# Redesigning a nanobody against a ferric uptake regulator

The starting design is a nanobody that rests all three of its binding loops, CDR1 to CDR3, on a ferric uptake regulator family protein from Dyadobacter jiangsuensis. Nothing here was measured: the structures and all effects on binding are computed predictions.

Target sequence: MIHSDSQSSALECLTAFFTRIQKDPKIGPSHIALYLTIWKETISSGNPGHLAIYSRSLMKGAKINSSSTYSRVLKDLCNGGYICFEPSYFHNQPSRYLLVPP

Starting nanobody: QVQLQESGGGLVQPGGSLRLSCAASGSNFRLVQSGWYRQVPGKERELVATITRDGDTNFADSARGRFTISRGNAKNTVYLQMNNLKPEDTAVYYCWSVLSGSELYYTWGQGTQVTVSS

Structure prediction before any mutation:
């Protein structure tokens, strides 16, 4: 069972995300899809901290078929302060993602 | 555990400038992403500025063109340069950072008061 404190924090992030994007013209449908995919994977992992996952899994979940689109969308989310992303420093290790709290 | 300490707040007249500093103390970490938010009592906090690991910056509309965000040479300090300050900039300013070590996590500071008044 997922810890209630982790779900409460993740829900706060999601609520704030949808409030903030109403006034952020850079955020379109692909950004929302990627954010929701990262959010869903975060709560599914049961990890109270960051999400460690390969970009291919996020792309599949977000219905993003192009690496260039994925990179642009992710960069926009990071620059907007919605997500923090750290690429893997080592071959065959997943990248790390964190939902930025409101 | 890494701690963030803000400094540089204070009282300034409209049109003045302040430079806020946020120093991260501790070991075995890197700052991945940092930013500043501000809060006026009774209002929701507002994201003011962010700086990513690659040095990309973003600003709220209210801050764009007047504020800059940067990292110090040692990369453990984040600065917010605030120019042409206005009374509506009066708030408590908090820095936050995402830190990378064995874990990737947030922390934030205790806040520093900025007051812009005649």
């Amino acid at each position: 069972m997922i810890h209630s404190d982790s779900q409460s924090s993740a829900l706060e992030c999601l609520t704030a995300f949808f409030t903030r994007i109403q006034k952020d013209p850079k955020i379109g449908p692909s950004h929302i899809a990627l954010y929701l995919t990262i959010w869903k994977e975060t709560i599914s992992s049961g990890n109270p901290g960051h999400l460690a996952i390969y970009s291919r899994s996020l792309m599949k979940g977000a219905k993003i078929n192009s690496s260039s689109t994925y990179s642009r969308v992710l960069k926009d989310l990071c620059n907007g302060g919605y997500i923090c992303f750290e690429p893997s420093y080592f071959h065959n290790q997943p990248s790390r993602y964190l939902l930025v709290p409101p | 555990q890494v701690q963030l300490q803000e400094s540089g707040g204070g009282l300034v007249q409209p049109g003045g400038s302040l430079r806020l500093s946020c120093a991260a103390s501790g070991s075995n970490f890197r700052l991945v992403q940092s930013g500043w938010y501000r809060q006026v009592p009774g209002k929701e906090r507002e994201l003011v500025a962010t700086i990513t690991r690659d040095g990309d910056t973003n600003f709220a509309d209210s801050a764009r063109g007047r504020f800059t965000i940067s990292r110090g040479n040692a990369k453990n300090t984040v600065y917010l340069q605030m120019n042409n300050l206005k009374p509506e900039d009066t708030a408590v300013y908090y820095c936050w950072s995402v830190l990378s070590g064995s874990e990737l996590y947030y922390t934030w500071g205790q806040g520093t008061q900025v007051t812009v008044s005649s």

Numbering runs sequentially along each chain, rather than by an antibody scheme. CDR2 lies along the target helix carrying Lys75, Cys78 and Asn79, and CDR1 meets the strand with Cys84 and Glu86. CDR3 covers the target's Arg96 and Leu98 and reaches its loop residues His50, Val100 and Pro101. This design is the current lead until a trial improves on it.

## Trial 1: Arg30 to Tyr

Problem: What does tyrosine do in place of CDR1's Arg30?

Solution: The predicted effect is neutral, and the lead stands. Arginine only grazes the target's Tyr89, while tyrosine hydrogen-bonds to its Glu86. The binder's Leu104 loses a backbone hydrogen bond to target His50, possibly offsetting that gain.

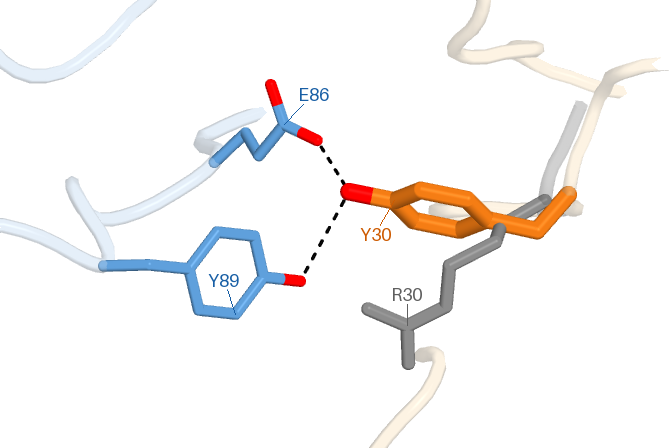
Arg30 to Tyr near target Glu86 and Tyr89, with the old side chain gray, the new one orange and target residues blue. Here and below, any dashes link polar atoms that lie close in one sampled model; the text follows the consensus of the predictions, so the two can differ.

## Trial 2: Tyr106 to Phe

Problem: What follows when CDR3's Tyr106 becomes phenylalanine?

Solution: This variant is expected to be a much stronger binder and becomes the current lead. Both rings sit against the target's Val100 and Pro101. That nonpolar patch might favor a ring without a hydroxyl, but the contacts do not explain so large a gain.

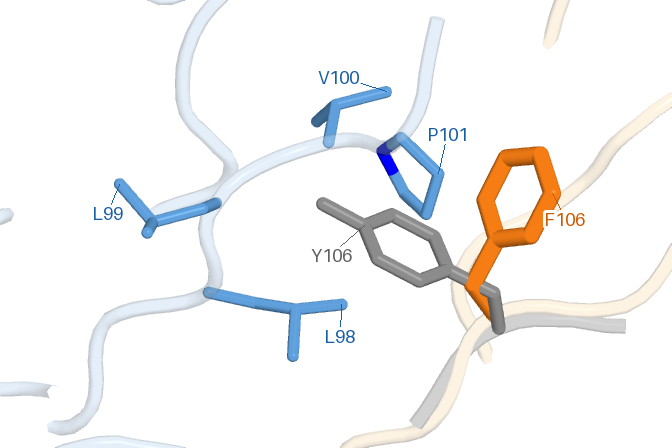
Tyr106 to Phe beside target Leu98, Val100 and Pro101.

## Trial 3: Glu103 to Leu

Problem: How does leucine compare with CDR3's Glu103?

Solution: Predicted binding is about the same, so the replacement is dropped. Either side chain leans on the target's His50, while the binder's Leu104 trades that histidine for target Leu98. Removing the negative charge seems to achieve little by itself.

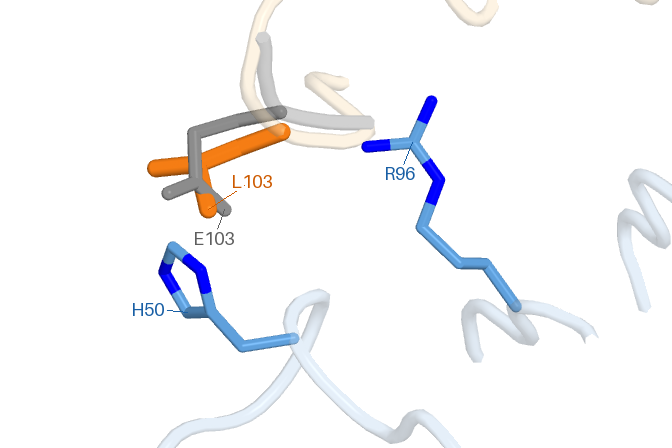
Glu103 to Leu near target His50 and Arg96.

## Trial 4: Val32 to Ile, Glu103 to Arg

Problem: What comes of isoleucine at CDR1's position 32 with arginine at CDR3's 103?

Solution: The predicted effect is positive, and both replacements enter the lead. Valine touches the target's Cys84, and the larger isoleucine also reaches Glu86. Arginine keeps glutamate's contact with target His50 and adds a hydrogen bond to the Pro48 backbone. Either could account for the gain.

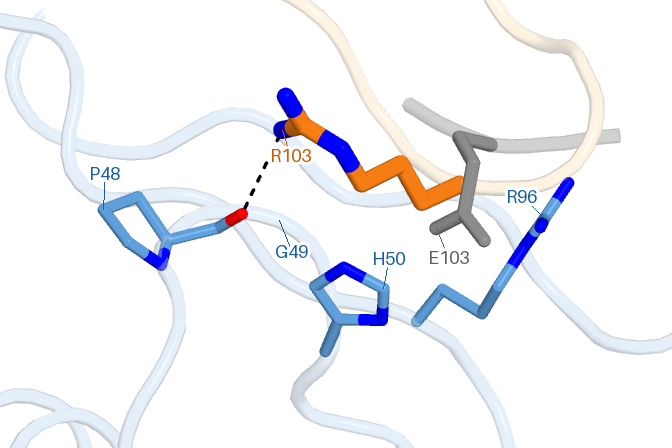
Glu103 to Arg beside target Pro48, Gly49 and His50.

## Trial 5: Ile32 to Lys, Asn58 to Asp

Problem: How do lysine at CDR1's position 32 and aspartate at CDR2's 58 fare?

Solution: A much weaker binder is expected, and neither is kept. Lys32 pairs with the target's Glu86 but leaves Cys84, and the binder's Arg30 loses its own salt bridge to that glutamate. Asp58 pairs with target Lys26, giving up asparagine's hold on Asn79. The new salt bridges apparently cannot repay what they displace.

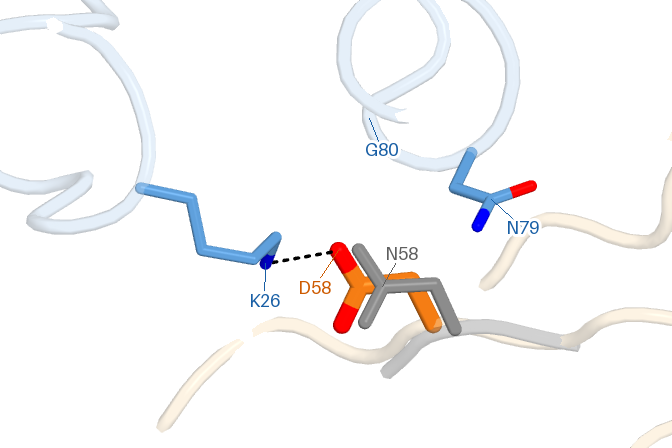
Asn58 to Asp near target Lys26, Asn79 and Gly80.

## Trial 6: Ile32 to Pro, Phe106 to Glu

Problem: What if CDR1 takes proline at 32 and CDR3 takes glutamate at 106?

Solution: The predicted effect is negative, leaving the lead unchanged. Proline retains isoleucine's contacts, but the binder's neighboring Gln33 loses its hydrogen bonds to the target backbone at Cys78 and Ile83. Glutamate merely brushes the nonpolar patch that phenylalanine covered. A constrained loop and a misplaced charge are both plausible causes.

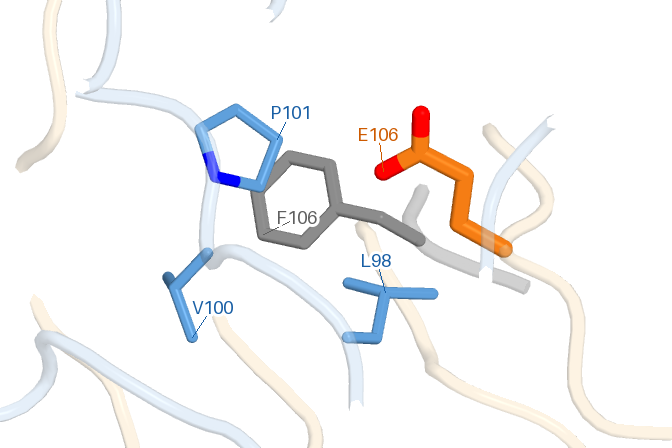
Phe106 to Glu near target Leu98, Val100 and Pro101.

## Trial 7: Thr52 to Ile, Arg53 to Trp, Ser100 to Arg

Problem: How does the design respond to Ile52 and Trp53 in CDR2 with Arg100 in CDR3?

Solution: It is expected to be a stronger binder, and all three carry forward. Isoleucine adds target Lys75 to threonine's contacts with Cys78 and Asn79. Where arginine touched only the target's Pro87, tryptophan also spreads over Lys75, Cys78 and Phe85. Arg100 swaps serine's hydrogen bonds for a salt bridge with target Glu86, though it sits near the like-charged Arg96. This trial cannot separate their contributions.

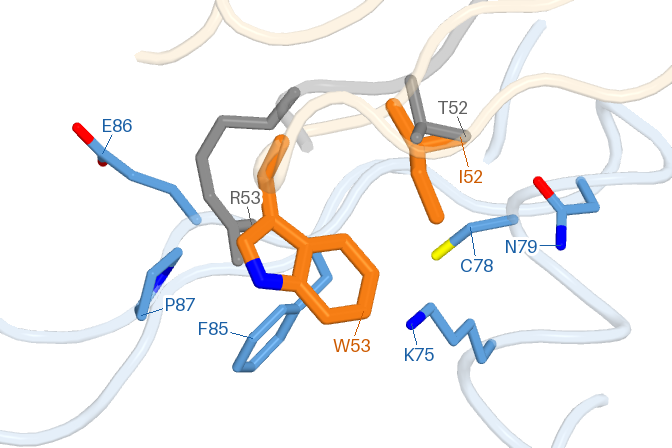
Thr52 to Ile and Arg53 to Trp against target Lys75, Cys78, Asn79, Phe85 and Pro87.

## Trial 8: Asp54 to Ile, Arg103 to Asn

Problem: What results from isoleucine at CDR2's position 54 and asparagine at CDR3's 103?

Solution: The predicted effect is strongly negative, so both are discarded. Isoleucine touches the target's Lys75 but cannot replace aspartate's salt bridge. The shorter asparagine keeps target His50 while losing Pro48 and Gly49. Either loss may be responsible.

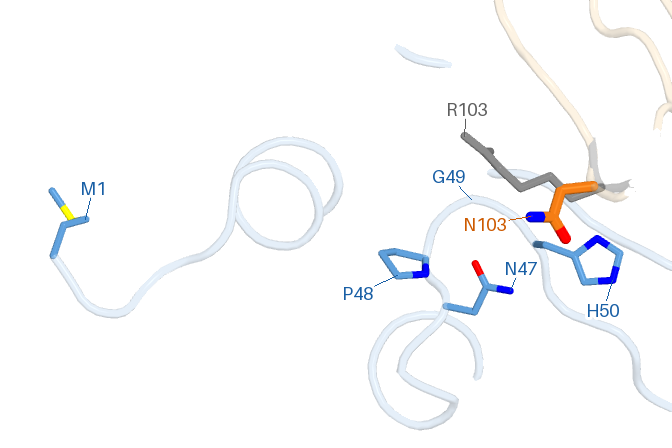
Arg103 to Asn near target Pro48, Gly49 and His50.

## Trial 9: Trp53 to Arg

Problem: What happens when CDR2's position 53 returns to arginine?

Solution: A weaker binder is expected, and tryptophan stays. Arginine retains the target's Pro87 but abandons Lys75, Cys78 and Phe85. Because this replacement comes alone, it suggests that the broad aromatic ring contributes in its own right.

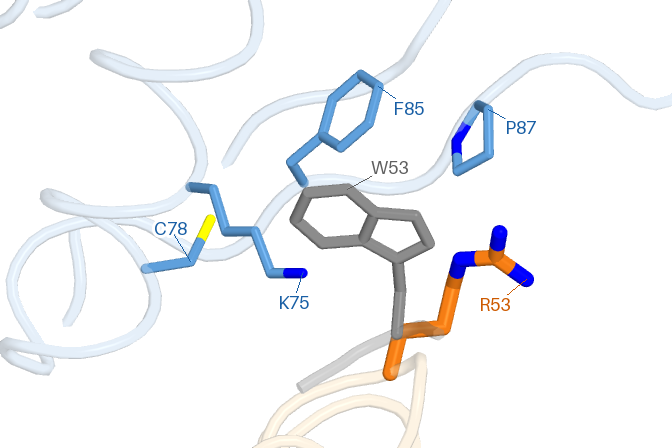
Trp53 to Arg near target Lys75, Cys78, Phe85 and Pro87.

## Trial 10: Ile52 to Leu, Arg103 to Leu

Problem: How does leucine serve at both CDR2's position 52 and CDR3's 103?

Solution: Predicted binding falls sharply, and the lead holds. Leu52 touches the same helix residues as isoleucine, although the binder's Asp56 loses contacts with target Lys75 and Asn79. Leu103 finds no lasting partner where arginine held the target's Pro48 to His50 loop. Both changes could contribute.

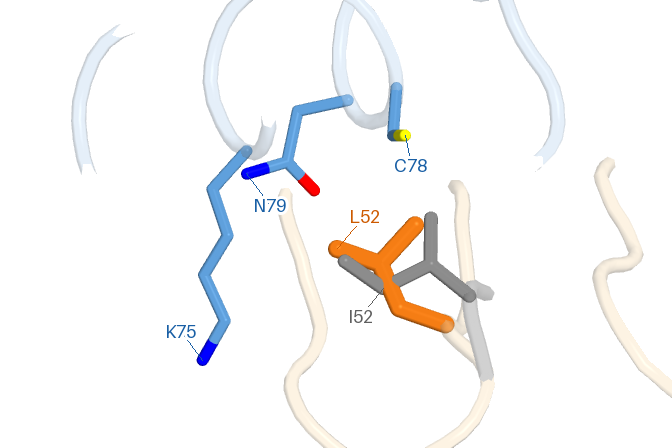
Ile52 to Leu beside target Lys75, Cys78 and Asn79.

## Trial 11: Leu104 to Glu, Phe106 to Leu

Problem: What do glutamate at 104 and leucine at 106 do to CDR3?

Solution: The pair has a large negative predicted effect and is set aside. Leu104 lay across the target's Glu86, Arg96, Tyr97 and Leu98, with a backbone hydrogen bond to Gly49, and Phe106 covered target Val100 and Pro101. Neither successor keeps a steady contact, and the nanobody shifts. This surface probably needs nonpolar cover.

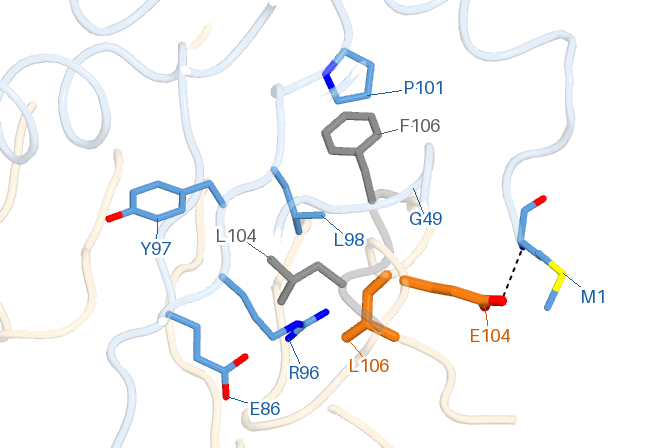
Leu104 to Glu and Phe106 to Leu near target Gly49, Arg96, Leu98 and Pro101.

## Trial 12: Ile52 to Thr, Trp53 to Arg

Problem: What if CDR2 regains both Thr52 and Arg53?

Solution: This is expected to be a far weaker binder and is not retained. Threonine scarcely meets the helix that isoleucine covered. Arginine hydrogen-bonds to target Tyr89 but lacks tryptophan's spread, and the binder's Asp54 loses its salt bridge to target Lys75. The drop exceeds that of Arg53 alone, suggesting that Ile52 matters too.

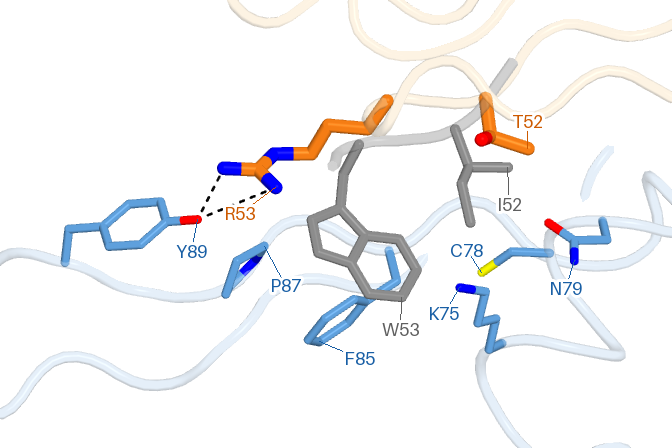
Ile52 to Thr and Trp53 to Arg near target Lys75, Cys78, Pro87 and Tyr89.

## Trial 13: Arg100 to Ser, Phe106 to Leu

Problem: How does CDR3 fare with serine at 100 and leucine at 106?

Solution: The predicted effect is negative, so the lead remains. Serine exchanges arginine's salt bridge for hydrogen bonds to the target's Glu86 and Arg96. Leucine touches target Leu98 and Val100 but loses phenylalanine's contact with Pro101. The cost cannot be divided from this trial alone.

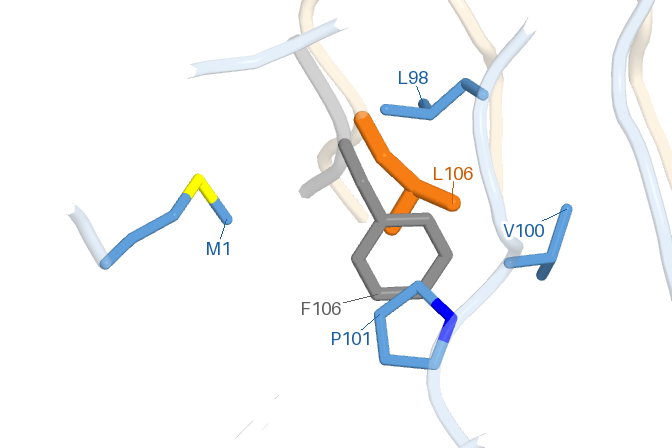
Phe106 to Leu beside target Leu98, Val100 and Pro101.

## Trial 14: Ile52 to Lys, Arg100 to Lys

Problem: What does lysine bring to CDR2's position 52 and CDR3's 100?

Solution: A much weaker binder is expected, and both are dropped. No reliable binding arrangement emerges, so new contacts cannot be read. One possibility is that Lys52 is repelled by the target's Lys75, which isoleucine rested against.

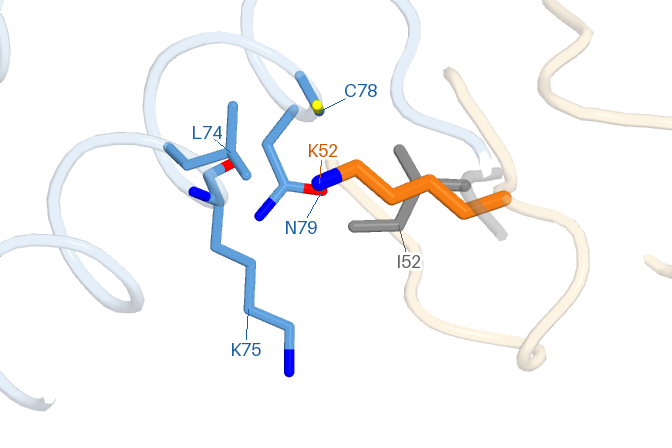
Ile52 to Lys, laid onto the earlier design's pose, near target Lys75, Cys78 and Asn79.

## Trial 15: Ile52 to Gly, Leu104 to Phe, Phe106 to Leu

Problem: What follows from Gly52 in CDR2 with Phe104 and Leu106 in CDR3?

Solution: Their predicted effect is strongly negative, and none is kept. Glycine loses isoleucine's grip on the helix, and the binder's Trp53 leaves target Lys75 and Cys78. Phe104 keeps leucine's packing and adds target His50, but loses the backbone bond to Gly49. Leu106 touches only target Pro101. The loosened CDR2 is a plausible, unproven cause.

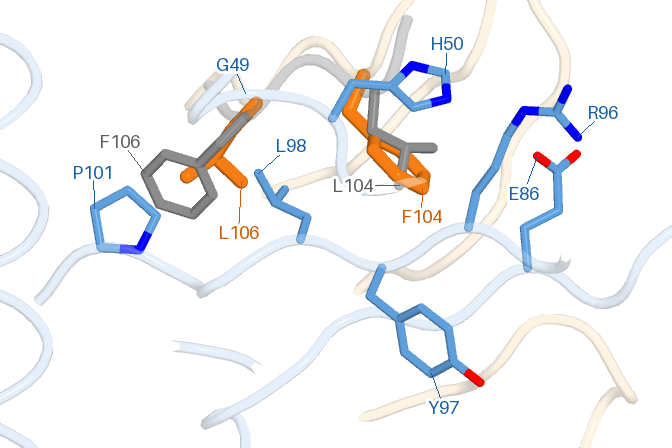
Leu104 to Phe and Phe106 to Leu near target His50, Arg96, Leu98 and Pro101.

## Trial 16: Arg30 to Trp, Thr50 to Ser, Val98 to Leu

Problem: How do Trp30 in CDR1, Ser50 in CDR2 and Leu98 in CDR3 act together?

Solution: The variant is expected to be a weaker binder and goes no further. Tryptophan forfeits arginine's bonds to the target's Glu86 and Tyr89. Serine, like threonine, holds target Asn79. Leucine keeps valine's contact with target Cys84 but loses the target's Leu98. The nanobody also shifts, perhaps to accommodate the bulkier side chains.

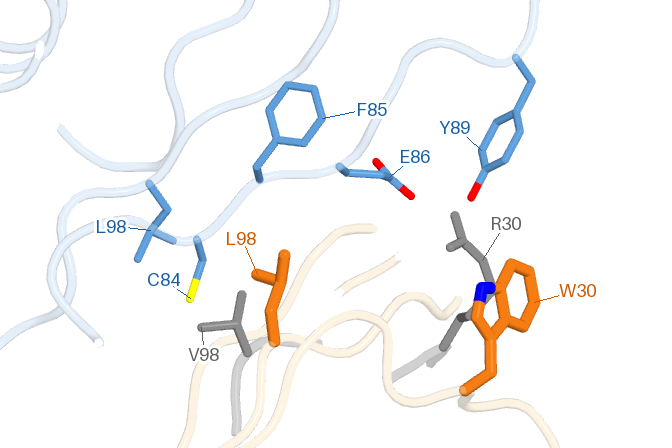
Arg30 to Trp and Val98 to Leu near target Cys84, Glu86, Tyr89 and Leu98.

## Trial 17: Arg100 to Ser

Problem: What does serine alone do at CDR3's position 100?

Solution: The predicted effect is neutral, and arginine stays. The salt bridge to the target's Glu86 goes, but so does the like-charge encounter with Arg96, and serine hydrogen-bonds to both. This points to Leu106 as the likelier liability in trial 13, and to CDR2 as the source of trial 7's gain.

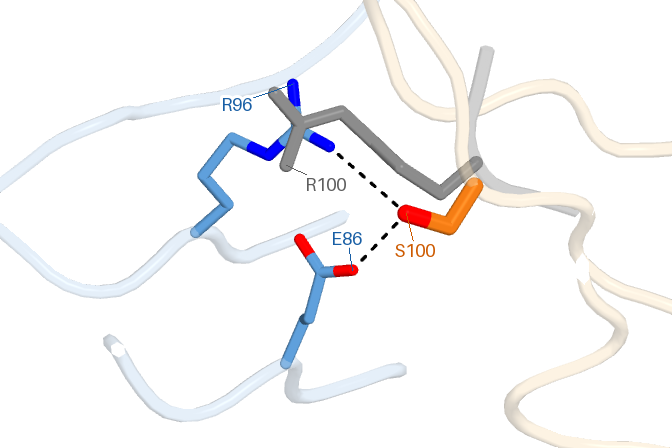
Arg100 to Ser beside target Glu86 and Arg96.

## Trial 18: Gln33 to Val

Problem: How does valine compare with CDR1's Gln33?

Solution: The predicted effect is large and negative, so glutamine remains. Its amide hydrogen-bonds to the target backbone at Cys78 and Ile83, which valine's side chain cannot do. The variant has no dependable modelled position on the target, suggesting that these bonds anchor the nanobody.

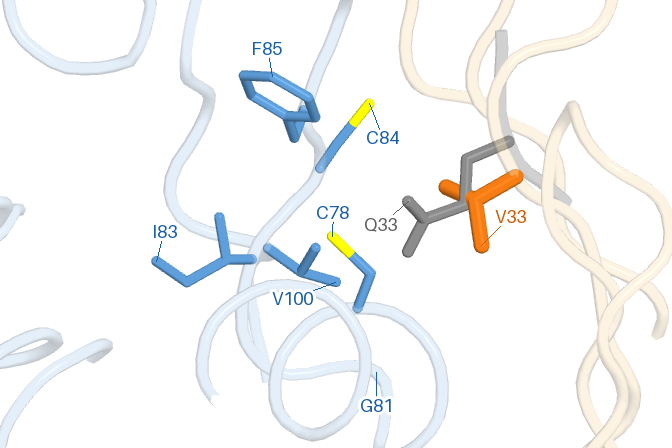
Gln33 to Val near target Cys78, Ile83 and Cys84.

## Trial 19: Phe106 to Tyr

Problem: What happens when CDR3's position 106 returns to tyrosine?

Solution: Predicted binding is essentially unchanged, and phenylalanine stays. Both rings cover the target's Val100 and Pro101. The large advantage of trial 2 does not recur, so it may depend on the surrounding sequence rather than on any general penalty for the hydroxyl.

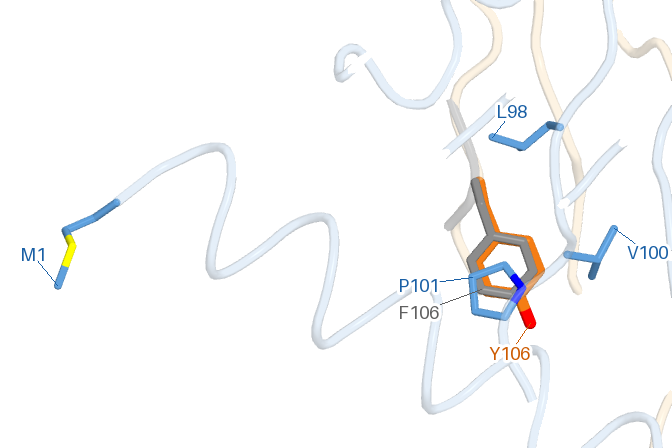
Phe106 to Tyr beside target Leu98, Val100 and Pro101.

## The final design and what the target wants

The best design is the lead from trial 7, carrying Ile32, Ile52, Trp53, Arg100, Arg103 and Phe106. Its interface is confidently modelled, and it is expected to be a much stronger binder than the start.

Final nanobody: QVQLQESGGGLVQPGGSLRLSCAASGSNFRLIQSGWYRQVPGKERELVATIIWDGDTNFADSARGRFTISRGNAKNTVYLQMNNLKPEDTAVYYCWSVLRGSRLYFTWGQGTQVTVSS

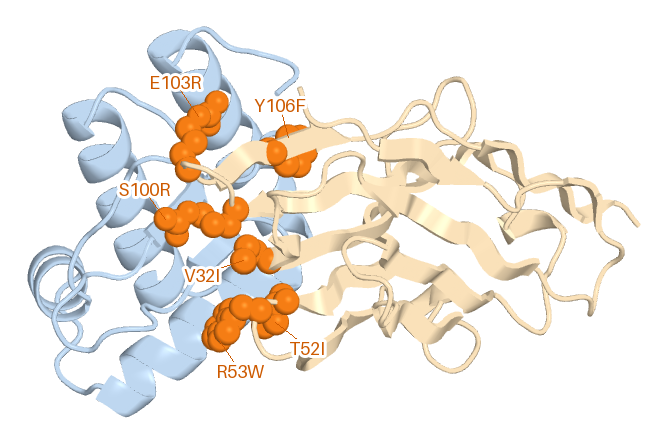
The final complex, with the target pale blue, the binder pale orange and side chains that differ from the start as orange spheres.

The predictions favor a binder with glutamine at 33 to bond with the target's backbone, and with Ile52 and Trp53 providing nonpolar bulk against the target's Lys75, Cys78 and Phe85. In CDR3 they favor an aromatic ring at 106 over target Val100 and Pro101, while position 100 accepts arginine or serine.

Other preferences rest on combined replacements and are less certain: nonpolar Ile32 and Leu104 on the target's strands, Asp54 opposite target Lys75, and Arg103 reaching the backbone of target Pro48. The predictions argue against removing the amide at 33, shrinking position 52, or putting charges at the binder's packing positions 32, 52, 53, 104 and 106, even where a new salt bridge can form.